Nanobody variants against a secreted mycobacterial protein

This site on a secreted protein from Mycobacteriaceae posed a mixed chemical problem. Its strands and loops displayed aromatic and aliphatic side chains among acidic ones and exposed backbone, so a binder had to cover greasy surface without stranding polar groups. All structures and binding effects described here were computed, not measured.

Target sequence: MRARFAAVRVCDVLRRIVTGLALGAAMLTTAGVASAQPPFDVNALPPVNPQPFAGTEGAWYSFGVPGGVTCVMDRQTGSYGCNGPLPGAPGGANVVTGWAGGPPGFGHADGPMYGATAEPLPLPPNTRMSFRTVSCGTDGVVTSCLNTLDRSGFVISPAGSYAF

Starting nanobody: EVQLVESGGGVVQPGGSLRLSCAASGFIPDPKSSSWVRQAPGKGPEWVSWISYDGSSKFYADSVKGRFTISRDNSKNTLYLQMNSLRPEDTALYYCARDRRSFPRPPPEYSSQGTLVTVSS

Computed backbone of the complex, before any changes:
């Protein structure tokens, strides 16, 4: 059963059922999988004024997050992503991207991703950057972005980086 | 007015190769960073690859890394995508796009009509 999530409103019920039924070989019961969410609710964080994070061209919001990682949000299309050290990312990726209506993907850049030629302005801890359906926030250690359109997103943390 | 024209798409068997080209027509004052983006039927766009304006930096999605190679020839205002070891999941409409300095945008301004790549036996 790949009830990975039809689940809209039945999240809580499905989590409990999956815990009881999906006993497979993995410790996928409730430990990591059913609760594979950031340790904080990004959309519960107070938003920042995005204007200081718009670059000189104004096409993106660009901001720094912990670990030497730069994140951007495209102001016209809703695409978003981060580039930098991504601990534990699939394939050792150093880029993670998403866009409205699509799941995030990981990839590799072999040099600097242009667009942030200066040090990015840091996103203050315990705040969120939001534009349209996308929000990104950090608690000072873990960073997560969430697209509420399809509830996809990603997490960047010292414990591991992953998409959901 | 600037127009982008792709070529090199077509039907190929799994394991085969194709080379996509994207030539700009019209006046383009300066080189820009450029991308290849693909969209399979019924799916959202996927950023396949990106190259900086001078070719010094490149990006590849994990799904294509090691199989695809982006390059450019600024003297011809042409962007290339060499696609090797093609798989059925590479079947998509491929677009080129310009003027991206950071992460990709879904289909795009200064984008092309796309060229269809079909990988099937």

Numbering runs sequentially along each chain rather than following an antibody scheme. Every substitution was made in the binder, on the best design so far, called the template.

The first design, R101H, replaced an arginine that lay against target W60. Introducing it lowered predicted binding. No reliable pose emerged, but histidine may have lacked arginine's reach or charge.

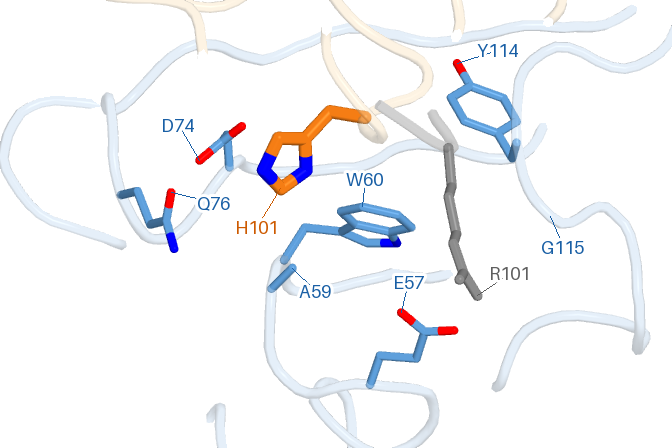
R101H near target W60, D74 and Q76, with the old side chain gray, the new one orange and target residues blue. Only one of the repeated predictions is pictured each time, with dashes for its possible hydrogen bonds; only those that persist from model to model count as bonds in the text.

S102A removed the hydroxyl from a serine that only grazed target W60, M113 and G115. Judged against the template, the variant's modelled hold was far looser. It could not be placed with confidence, and such faint contacts did not explain so large a loss.

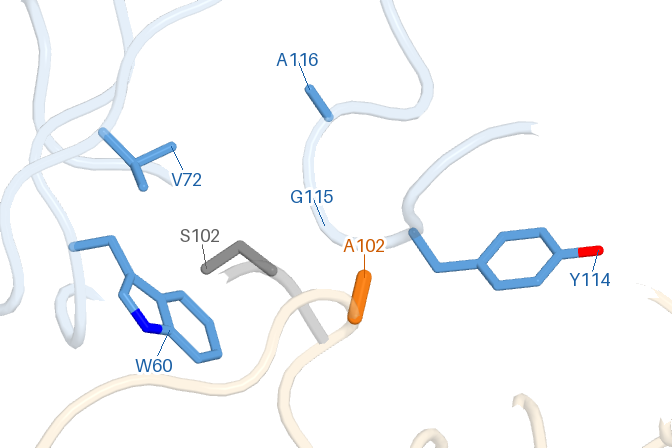
S102A, laid onto the template's pose, near target W60 and G115.

W50I, F59V, S102T and P104V came together. W50 had rested on target M113 and F59 on target V95, G107, H108 and M113, while S102 and P104 made only glancing contact. The binder ended up binding far worse in the prediction, with no dependable pose. Shrinking two aromatics plausibly uncovered hydrophobic surface, though no single substitution could be blamed.

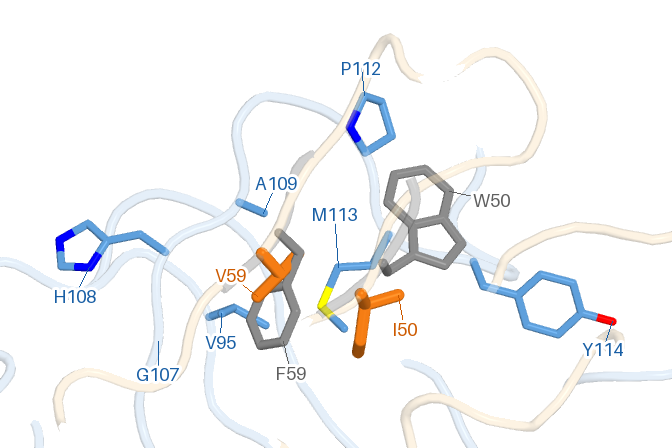
F59V and W50I near target V95, H108 and M113.

The next design combined S52G, F103Y, R105N and P106L. S52 had no steady partner, F103 touched target V72, R105 met target T77 and formed a salt bridge with D74, and P106 leaned on target W99. Predicted affinity decreased. Without a trustworthy pose, the four effects could not be untangled.

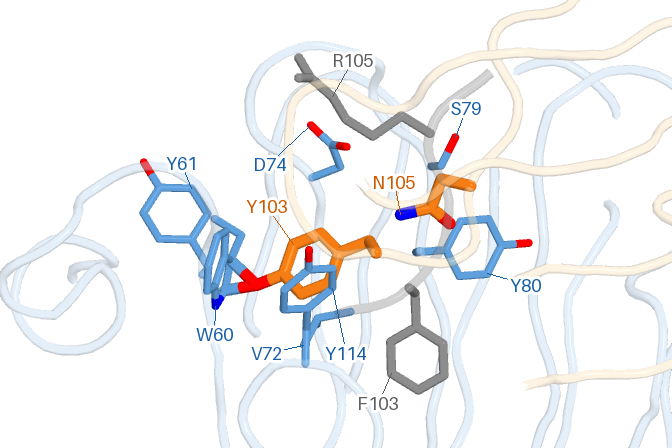
F103Y and R105N near target W60, V72 and D74.

W50Y, S57H and F59V altered both aromatics on target M113, plus a serine that brushed target D110, G111 and P112. Put simply, this binder was expected to stick far less tightly. Its placement was uncertain, and suspicion fell on F59V, now shared by two large losses, although both also changed W50.

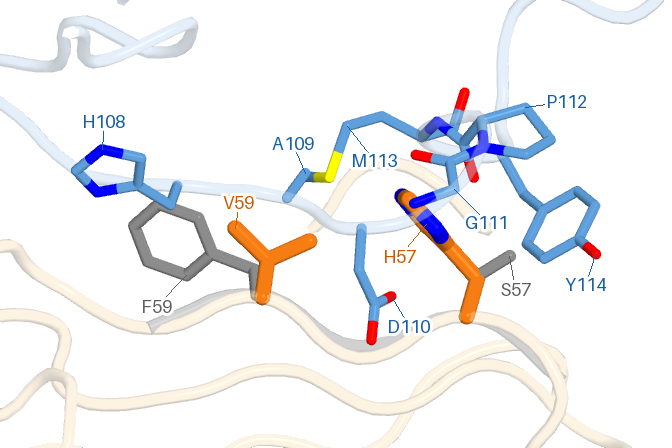
F59V and S57H, laid onto the template's pose, beside target H108 through Y114.

F59Q changed only the ring lying across target V95, G107, H108 and M113. Introducing it sharply lowered computed binding and left no convincing pose. A polar amide was probably a poor substitute for a flat hydrophobic face on this patch.

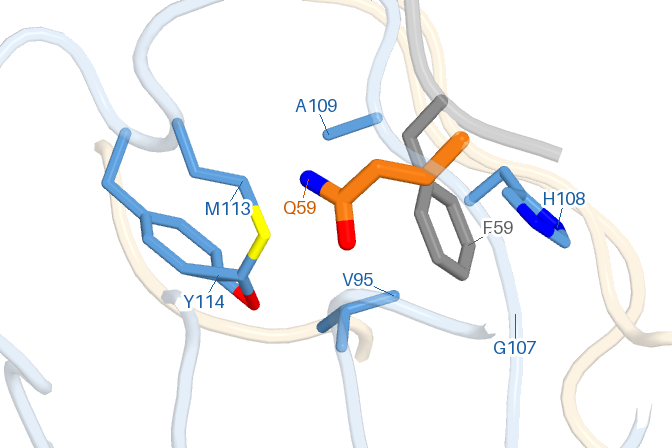
F59Q near target V95, G107, H108 and M113.

K58D reversed the charge of a residue whose backbone hydrogen-bonded to target D110. The variant's predicted hold was far looser than the template's. No pose was well defined, but repulsion between neighboring carboxylates was a likely cause.

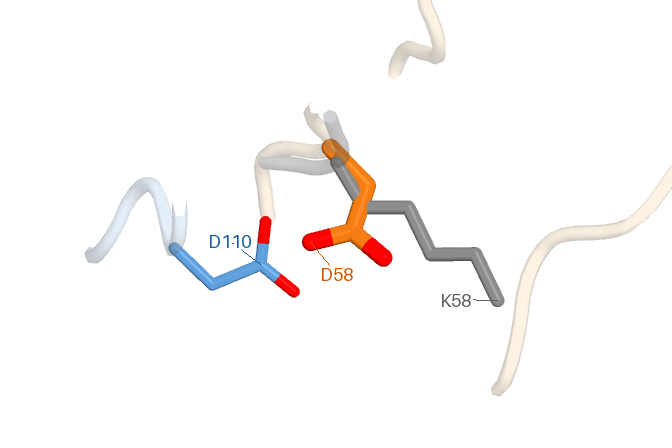
K58D, laid onto the template's pose, beside target D110.

F103Y, now alone, added a hydroxyl to the ring on target V72. The binder ended up binding far better in the model and became the template. Y103 lay against target W60, which binder R101 released, and binder K65 gained a hydrogen bond to target H108. Tyrosine may have suited this partly polar surface, and the earlier loss with F103Y presumably arose from its companions.

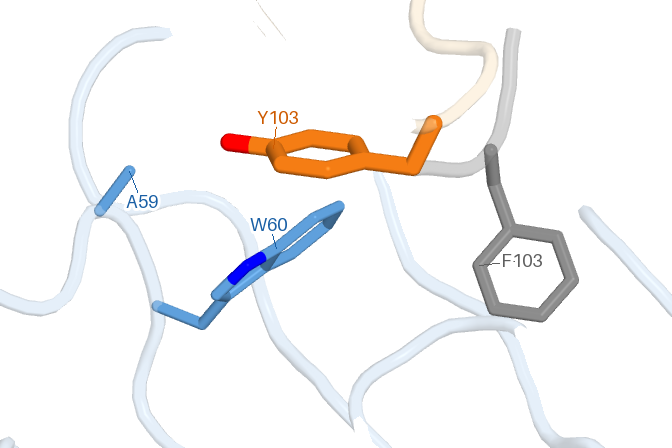
F103Y near target A59 and W60, with the old binder laid onto the new pose.

S57N, K58R and R105G followed. S57 had skimmed the target's D110 loop, K58 held that loop through its backbone, and R105 bonded to target D74 and Q76. As a result, predicted affinity increased greatly, and all three were carried forward. In a shifted pose, N57 hydrogen-bonded to the backbone of target D110, G111 and P112, R58 kept the backbone pairing, and G105 had no steady contact. The amide's fit to the loop was an attractive explanation, though never isolated.

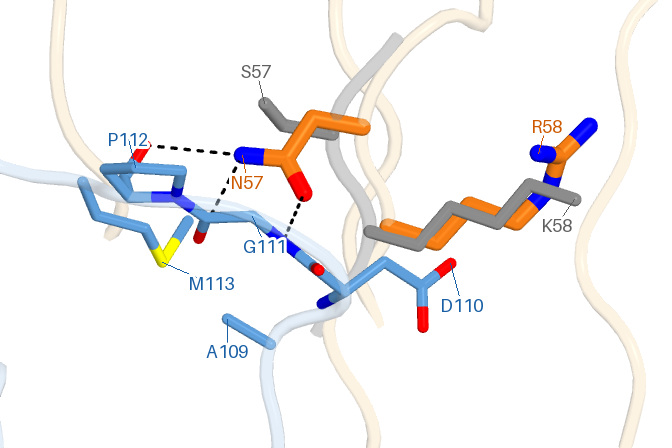
S57N and K58R near target D110, G111 and P112, with the old binder laid onto the new pose.

F59S, R101K and E109D changed the ring on target V95, G107 and M113, an arginine now paired with target D74, and a glutamate without a lasting partner. Together they were predicted to make the binder stick far less tightly. No credible pose remained; losing the ring could have sufficed, given F59Q.

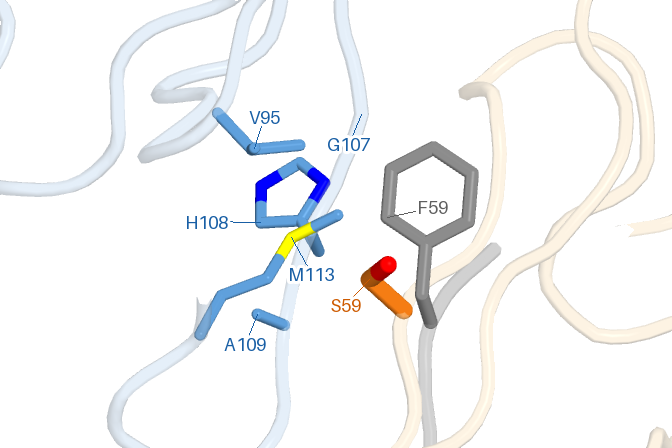
F59S near target V95, G107 and M113.

R58K restored lysine where arginine paired, backbone to backbone, with target D110. Introducing it lowered modelled binding. The pairing survived, but the pose moved and binder N57 no longer nestled against target G111, so arginine may have helped indirectly.

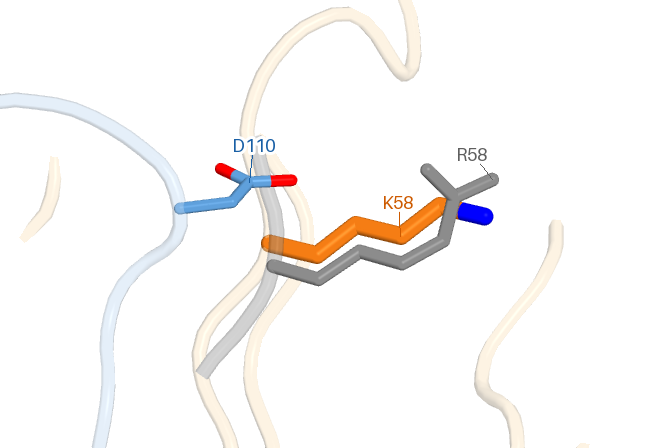
R58K beside target D110.

G105R returned arginine to a position with no stable contact. Against the template, its computed hold was looser. R105 regained target D74 and Q76, but the pose shifted, binder R101 lost its salt bridge to D74, and binder W47 left target T97. In this setting, one ion pair seemed merely to replace another.

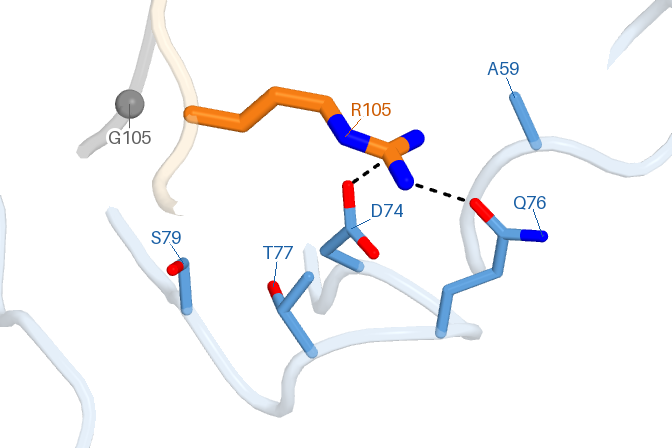
G105R near target D74, Q76 and T77.

Another design joined R58K and G105R to S102E and P106F. R58 had paired with target D110, G105 lacked a partner, S102 grazed target E57 and W60, and P106 sat on target S79 and W99. The binder ended up binding better in the prediction and became the template.

The pose shifted, with K58 keeping its backbone bond. Binder F106 lay on target W99 and made a backbone hydrogen bond to S79, R105 engaged target D74, Q76 and T77, P107 reached target T77, and E102 only brushed target Y114. Since R58K and G105R had each hurt alone, the gain probably required one or both of the other substitutions, perhaps the aromatic pairing with W99.

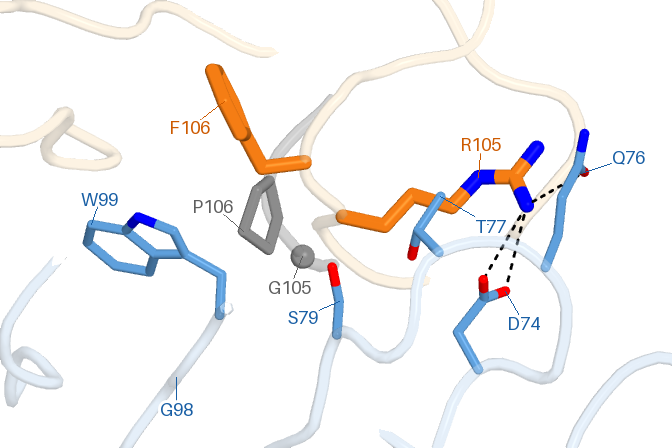
P106F and G105R near target D74, S79 and W99.

R101G, Y103F and R105G altered three side chains that all bonded to target D74, the arginines through salt bridges and the tyrosine through a hydrogen bond. Computed affinity decreased steeply. F103 still touched target V72, D74 and Y114, but the glycines made only faint contact. Stripping the carboxylate of these polar partners was the likely cost, with each one's share unknown.

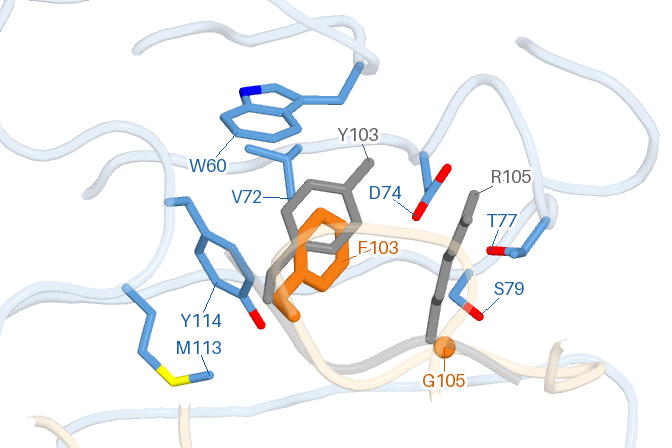
Y103F and R105G near target V72, D74 and Y114.

K58H, F106Q and P107S changed residues that contacted target D110, target S79 and W99, and target T77, respectively. Put simply, the binder was expected to stick less tightly. H58 added contacts with D110, and Q106 and S107 still touched W99 and T77, but the S79 bond vanished, as did the bonds from binder R101 and Y103 to target D74. The binder's loop may have lost its shape without the phenylalanine and proline.

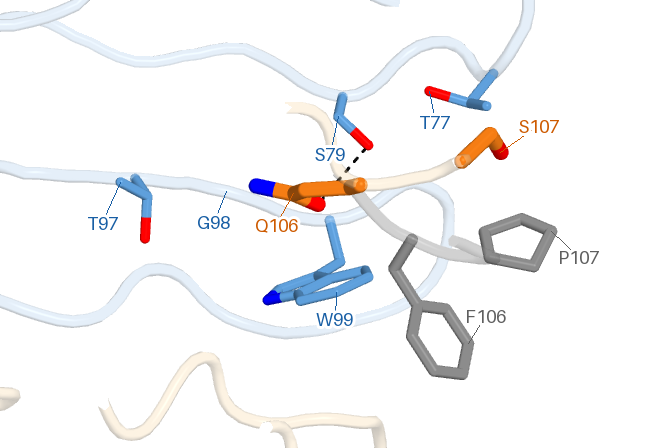
F106Q and P107S near target T77, S79 and W99.

The best design overall carried S57N, S102E, F103Y and P106F, with K58 and R105 back as they began. It had a confidently modelled interface and was predicted to bind far better than the start.

Final sequence: EVQLVESGGGVVQPGGSLRLSCAASGFIPDPKSSSWVRQAPGKGPEWVSWISYDGSNKFYADSVKGRFTISRDNSKNTLYLQMNSLRPEDTALYYCARDRREYPRFPPEYSSQGTLVTVSS

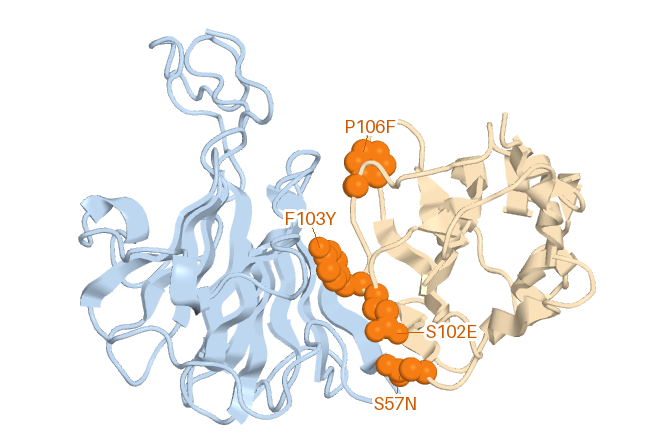
The final complex, with the target pale blue, the binder pale orange and side chains differing from the start as orange spheres.

The predictions favored a binder that gripped two regions. Along the target's F106 to M113 stretch, they favored backbone pairing through binder positions 58, 60 and 62, phenylalanine at 59 with W50 beside it on target M113, and probably asparagine at 57 to bond the loop backbone. Position 58 did best with a basic side chain. In the other region, they favored tyrosine at binder 103 and arginine at 101 around target D74, and probably an aromatic at 106, followed by proline, against target W99 and T77. Arginine at 105 was favored only alongside other changes. They disfavored small or polar residues at 59, aspartate at 58, histidine at 101, alanine at 102, and removing the polar partners of target D74 together.